Mutating a nanobody against the MurR SIS domain

The target is the SIS domain of the HTH-type transcriptional regulator MurR from Shigella flexneri serotype 5b.

Target sequence: IIEVISKAPFIQITGLGGSALVGRDLSFKLMKIGYRVACEADTHVQATVSQALKKGDVQIAISYSGSKKEIVLCAEAARKQGATVIAITSLADSPLRRLAHFTLDTVSGETEWRSSSMSTRTAQNSVTDLLFVGLVQHQ

Starting nanobody: QVQLQESGGGLVEAGGSLRLSCLGSGLTLRNYAVGWFRQAPGKEREFVASISAYRDITNYADSVKGRFTISRDNAKNTVYLQMSSLKPEDTAVYYCAGFSRTRGLVWGQGTQVTVSS

Folding the sequences together gives this model.
Amino acid sequence: IIEVISKAPFIQITGLGGSALVGRDLSFKLMKIGYRVACEADTHVQATVSQALKKGDVQIAISYSGSKKEIVLCAEAARKQGATVIAITSLADSPLRRLAHFTLDTVSGETEWRSSSMSTRTAQNSVTDLLFVGLVQHQ
Amino acid sequence: QVQLQESGGGLVEAGGSLRLSCLGSGLTLRNYAVGWFRQAPGKEREFVASISAYRDITNYADSVKGRFTISRDNAKNTVYLQMSSLKPEDTAVYYCAGFSRTRGLVWGQGTQVTVSS
């Protein structure tokens, strides 16, 4: 995965709700080390951006369920453009997981009763932080 | 100066047709994915149609499928939205937005479409 991202001329990060916040954090970190990254907040705009991708580009799709229609549409668009799709998603089978060329699994600490969305975001941030560290070390 | 300019909006009777244009200035729209969006008073902006960069892969919102057609004329540096069988619920300000890998996201200023019954 690190090798594929490190060679990408352009990276798009997609996500909805809390996953969008995780995506914006990752986009900022990647831009600081020299990557060209788009991470748009509006999911309809994300779909348009996905249609500007080309072979060699990477889409990093962040969705715990992997079933959010808007994120799946972005991944489909990226695939049609010839881009590589990397999913950050749960272990469960999903449309996003089936579309992805590579998958980074999130395992949420589900012992918290009050906010599974906060637990999910923490797990996603752990994955994106490890990805970032790996990319820094690869340089 | 890099811009997108919409034109072709106006008042039309239900069942009528309009063609919107999204003209690029200072940019080459061939390299852009272009989307049309609309916003009616008191509603959130919604996706209408898009056409991919380099290839003419199109997508449409379910509410406009079969009635609207997006197309590109690279020689004129223009993207069109052909709207047919217009309904009063199509009344909105229509925006084009373009995205390229080198320039990022660019929005037009919008054009009003009003469909009377």

Every structure and binding outcome here is a computed prediction, not a measurement.

With asparagine in place of the binder's Ser50, leucine in place of Ser52 and histidine in place of Tyr54, predicted binding is greatly reduced. In the starting CDR2, Ser50 hydrogen-bonds to target Gln51, Ser52 rests against that glutamine, and Tyr54 lies on target Lys54. The mutant has no reliable modelled position, so crowding around Gln51 is only a possible explanation.

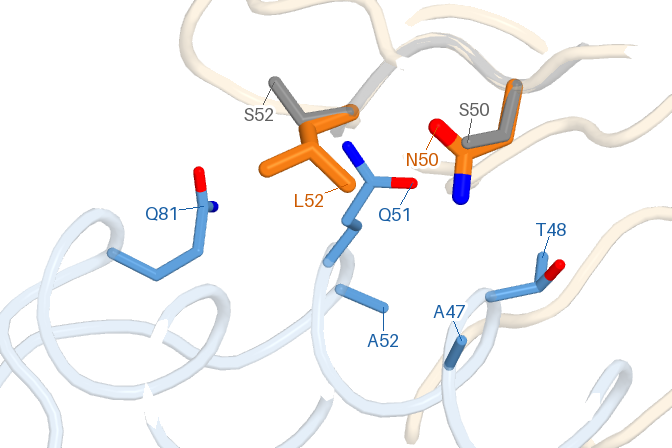
Asn50 and Leu52 (orange) replace serines (gray), overlaid on the earlier pose beside target Thr48, Gln51 and Gln81 (blue). The close-ups each come from a single predicted structure, whose polar contacts are dashed; the text counts only contacts that most of the models share.

For the binder carrying histidine in place of Val34 and leucine in place of Arg101, modelled association is strongly disfavored relative to the starting design. Val34 only grazes target Thr48, but Arg101 in CDR3 forms a salt bridge with target Asp57. Leucine cannot pair with that acid, though histidine may share the blame.

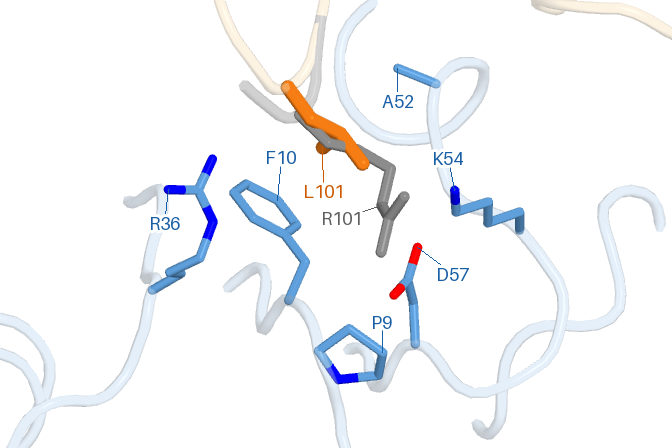
Leucine replaces Arg101 near target Phe10, Lys54 and Asp57.

The mutant with tyrosine in place of Asn59 and glutamine in place of Arg101 is predicted to enhance affinity and becomes the running best. Asn59 in CDR2 hardly reaches target Gln51, whereas the larger tyrosine lies against target Gln51, Leu73 and Ala77. Gln101 trades the salt bridge for hydrogen bonds to target Asp57 and the backbone of target Ala52, and removes a positive charge near target Lys54. Either mutation could outweigh the lost contacts of binder Phe37 and Trp107 with target Val45.

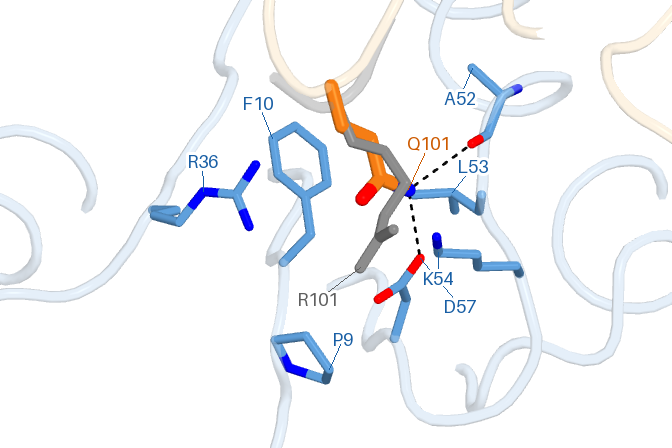
Glutamine replaces Arg101 near target Ala52, Lys54 and Asp57.

The model suggests that glutamine in place of Arg55, valine in place of Phe99 and isoleucine in place of Gln101 leave affinity far lower than before. In the running best, Arg55 touches target Gln81, and Phe99 in CDR3 covers a hydrophobic patch of target Phe10, Val49 and Ala52. No dependable complex emerges, but valine probably covers less of the patch, and isoleucine lacks glutamine's hydrogen-bonding amide.

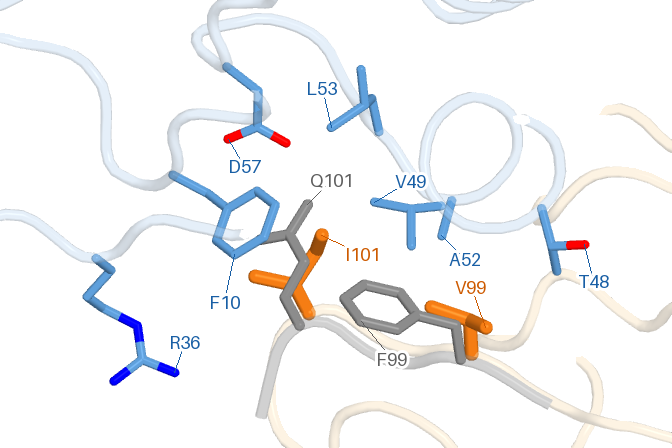
Ile101 and Val99 replace glutamine and phenylalanine near target Phe10, Val49 and Asp57.

With glutamate in place of the binder's Ile51, threonine in place of Ser52 and asparagine in place of Thr102, computed binding drops sharply. Ile51 and Thr102 only skim the target, while Ser52 in the running best hydrogen-bonds to target Gln81. The new contacts are uncertain. Position 51 usually faces a nanobody's core, where a charge could be disruptive.

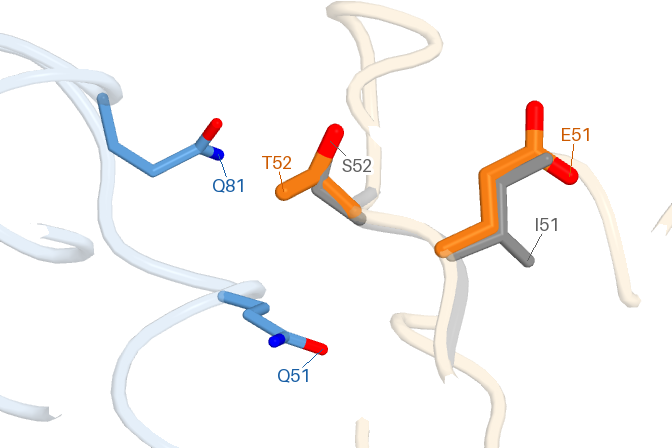
Thr52 and Glu51 replace serine and isoleucine near target Gln51 and Gln81.

For the binder carrying asparagine in place of Ala33, arginine in place of Ser52 and glycine in place of Tyr54, predicted association falls far below the running best. Ala33 in CDR1 nestles against Thr48, Gln51 and Ala52 of a target helix. The mutant cannot be placed with confidence, but larger residues at 33 and 52 may not fit, and glycine has no ring to offer target Lys54.

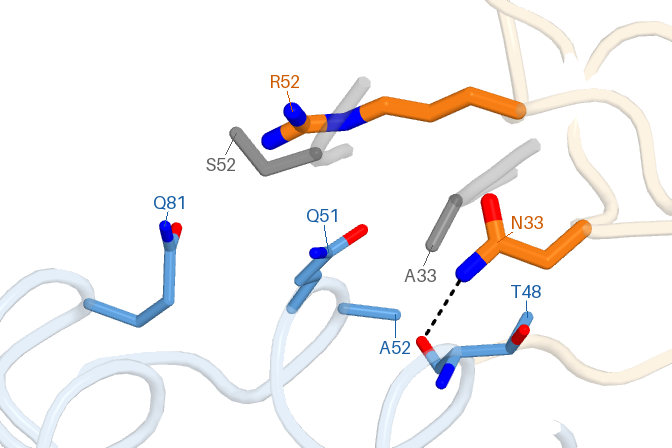
Asn33 and Arg52 replace alanine and serine near target Thr48, Gln51 and Gln81.

The mutant with threonine in place of Ala53 and valine in place of Gln101 is predicted to reduce affinity. Thr53 in CDR2 keeps the backbone-to-backbone hydrogen bond with target Gln51 and adds a side-chain bond to that backbone, but binder positions 53 and 55 lose their hold on target Gln81. Val101 still meets target Phe10 and Arg36, yet drops the bonds to target Ala52 and Asp57. These losses apparently outweigh renewed framework contact with target Val45.

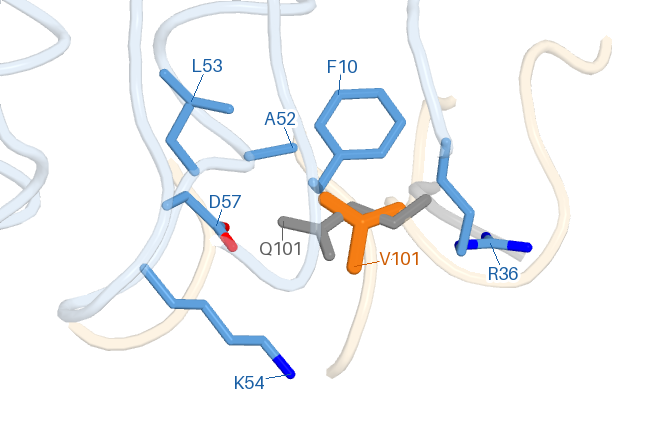
Valine replaces Gln101 near target Phe10, Ala52 and Asp57.

According to the model, proline in place of Ala33, serine in place of Tyr54 and asparagine in place of Phe99 leave affinity much lower. The rings that lie on target Lys54 and the hydrophobic patch give way to small polar groups, and proline constrains the backbone facing the target helix. Without a trustworthy structure, each remains a plausible cause.

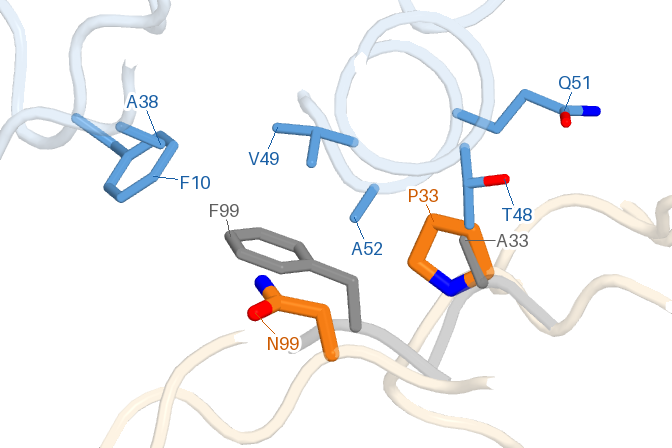
Asn99 and Pro33 replace phenylalanine and alanine, overlaid on the earlier pose near target Phe10, Thr48 and Ala52.

With threonine in place of the binder's Ile51, aspartate in place of Tyr59 and tyrosine in place of Phe99, expected binding is greatly reduced. The arrangement is unresolved, but aspartate is unlikely to match the ring's contact with target Leu73 and Ala77, and Tyr99 may push a hydroxyl into nonpolar surroundings.

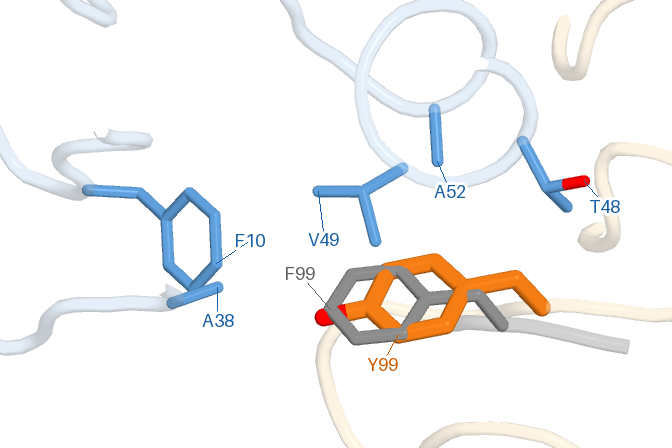
Tyrosine replaces Phe99 near target Phe10, Val49 and Ala52.

For the binder carrying glutamate in place of Ala33, valine in place of Ile51 and serine in place of Ile57, computed association is heavily disfavored. No convincing complex forms in the model. Glutamate may force a charge into alanine's snug site on the helix, while serine probably loses the contact Ile57 in CDR2 makes with target Lys80.

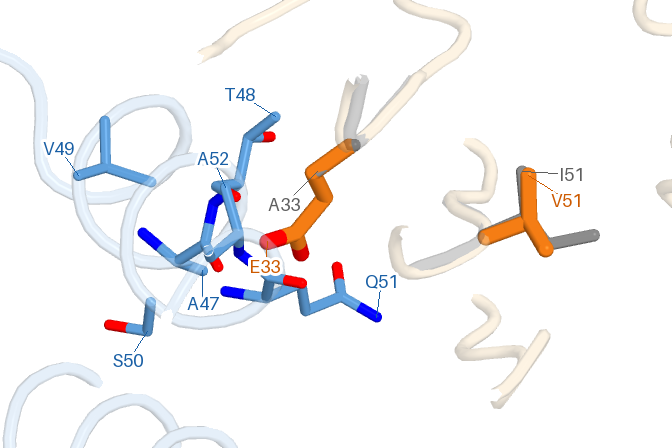
Glu33 and Val51 replace alanine and isoleucine, overlaid on the earlier pose near target Thr48, Gln51 and Ala52.

The mutant with proline in place of Tyr54, valine in place of Ile57 and histidine in place of Gln101 is predicted to reduce affinity severely. Its contacts cannot be read reliably. The CDR2 mutations shrink the side chains lying on target Lys54 and Lys80, and histidine may miss the bonds that flexible glutamine reaches.

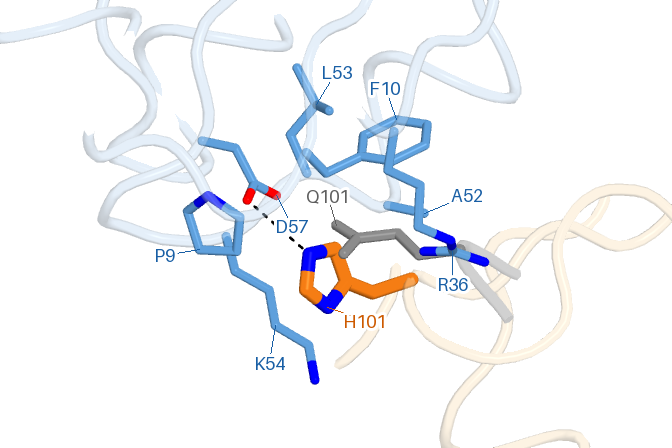
Histidine replaces Gln101 near target Phe10, Ala52 and Asp57.

The model suggests that aspartate in place of the binder's Ser50 leaves affinity higher than before, making this the running best. Serine hydrogen-bonds only to target Gln51, whereas aspartate bonds to and sits against both target Thr48 and Gln51. Binder Phe37 and Trp107 regain target Val45, while binder Ser52, Ala53 and Arg55 let go of target Gln81. This lone mutation earns the credit, probably because its short carboxylate reaches both polar partners.

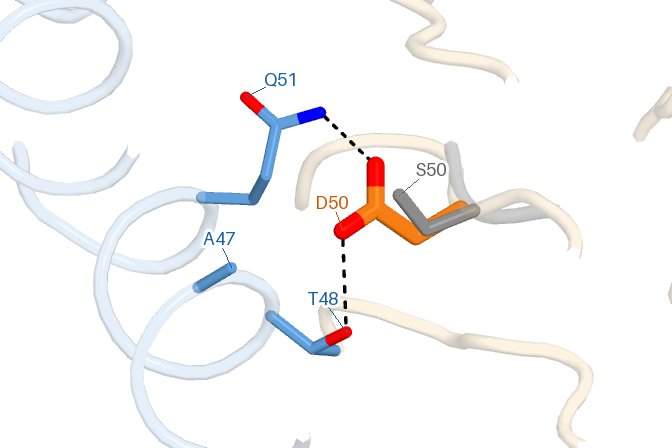
Aspartate replaces binder Ser50 near target Ala47, Thr48 and Gln51.

With aspartate in place of Asn31, serine back in place of Asp50 and leucine in place of Arg55, predicted binding improves, and all three are carried forward. Ser50 gives up the bond to target Thr48. Leu55 leans on target Gln81, replacing arginine's bond to the backbone of target Lys80, and binder Ser52 and Ala53 bond to Gln81 again. Binder Phe37, Ile57 and Tyr59 each shed a contact, and position 31 has no lasting contact before or after. Since Ser50 merely returns, Asp31 and Leu55 together account for the advance over the earlier Ser50 running best.

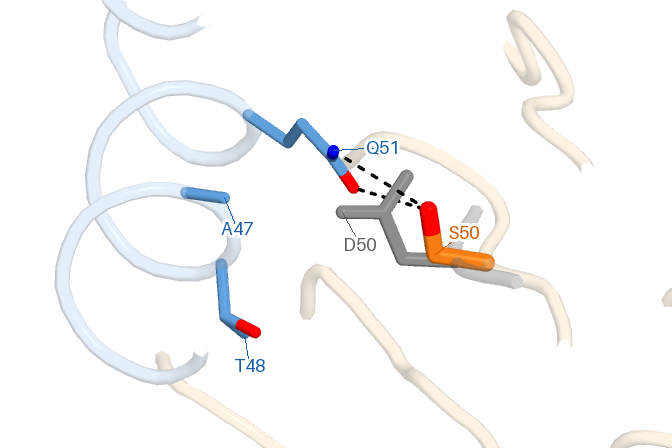
Serine replaces Asp50 near target Ala47, Thr48 and Gln51.

For the binder carrying isoleucine in place of Leu29, proline in place of Gly35 and isoleucine in place of Leu105, modelled association is favored, giving a new running best. Pro35 in CDR1 sets its ring against target Thr48, which glycine does not engage. Position 29 stays off the interface, and Ile105 loses leucine's contact with target Val45. Filling space beside Thr48 is a plausible reason for the gain, though proline is not tested alone.

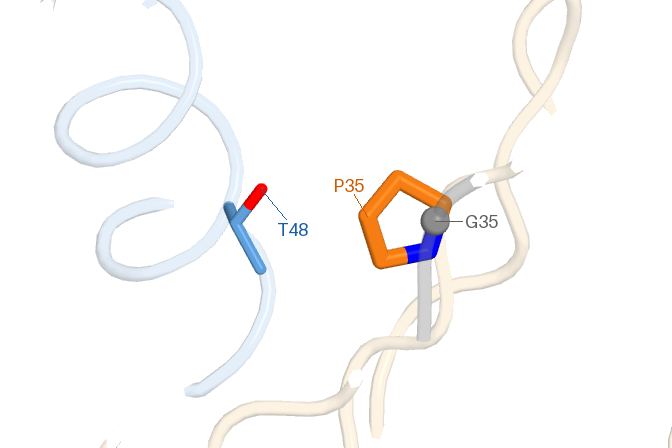
Proline replaces Gly35 near target Thr48.

The mutant with isoleucine in place of Tyr59 and leucine in place of Phe99 is predicted to reduce affinity greatly. Branched side chains replace the rings on target Gln51 and the Phe10 patch, and the binder's placement becomes uncertain. Hydrophobicity alone seems insufficient at one or both positions.

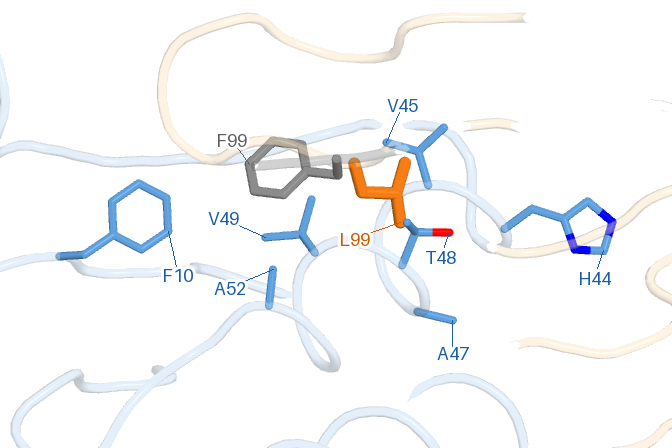
Leucine replaces Phe99, overlaid on the earlier pose near target Phe10, Val49 and Ala52.

In the model, glycine in place of Ser52 leaves affinity far below the running best. Serine touches target Gln51 and hydrogen-bonds to target Gln81, and without its side chain no credible complex emerges. Lost contacts or a looser loop may be responsible. Leucine, threonine and arginine here also appear in much poorer mutants, alongside other mutations, suggesting that both small size and the hydroxyl matter.

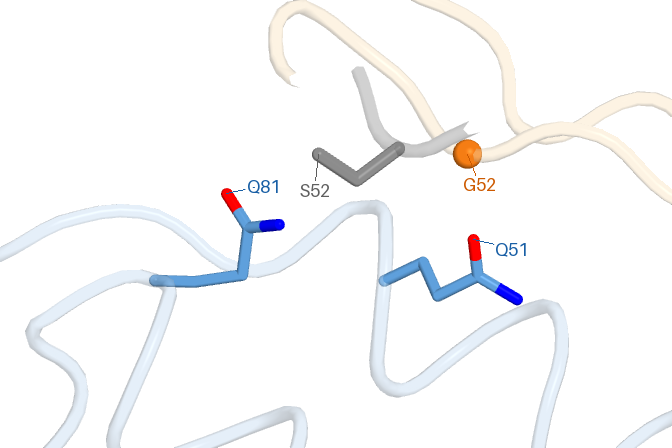
Glycine replaces Ser52 near target Gln51 and Gln81.

The best design overall carries Ile29, Asp31, Pro35, Leu55, Tyr59, Gln101 and Ile105. It has a confidently modelled interface and is predicted to bind far better than the starting nanobody.

Final sequence: QVQLQESGGGLVEAGGSLRLSCLGSGLTIRDYAVPWFRQAPGKEREFVASISAYLDITYYADSVKGRFTISRDNAKNTVYLQMSSLKPEDTAVYYCAGFSQTRGIVWGQGTQVTVSS

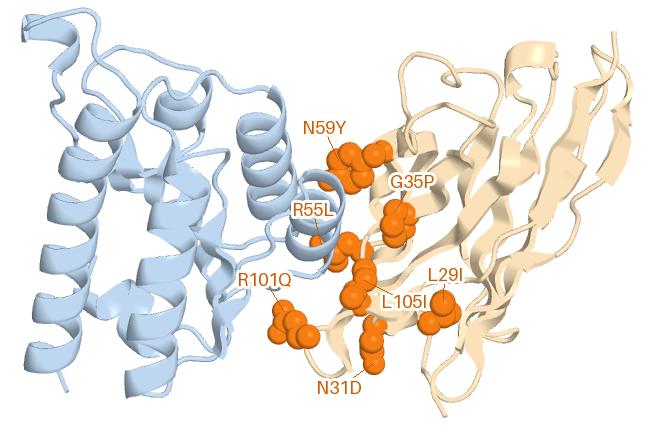
The final complex shows the target in pale blue and the binder in pale orange, with side chains changed from the start as orange spheres.

The predictions favor a binder that fits closely around target Thr48, Gln51 and Ala52, using compact residues: Ala33, Pro35, Ala53 and a short hydrogen-bonding serine or aspartate at 50. Binder Ser52, which reaches both target Gln51 and Gln81, has the clearest individual support. Larger binder residues surround this center, with Phe99 on the hydrophobic patch, tyrosines at 54 and 59, and Leu55 and Ile57 against target Gln81 and Lys80. Neutral, polar Gln101 appears to suit the spot where target Asp57 neighbors Lys54, and framework Arg45 keeps its salt bridge to target Asp42.

The predictions argue against replacing binder Ser52 or Phe99, adding bulk or charge at 33, removing the rings at 54 and 59, or making 101 nonpolar. Apart from Ser52, these cautions rest on combined mutations and are correspondingly less certain.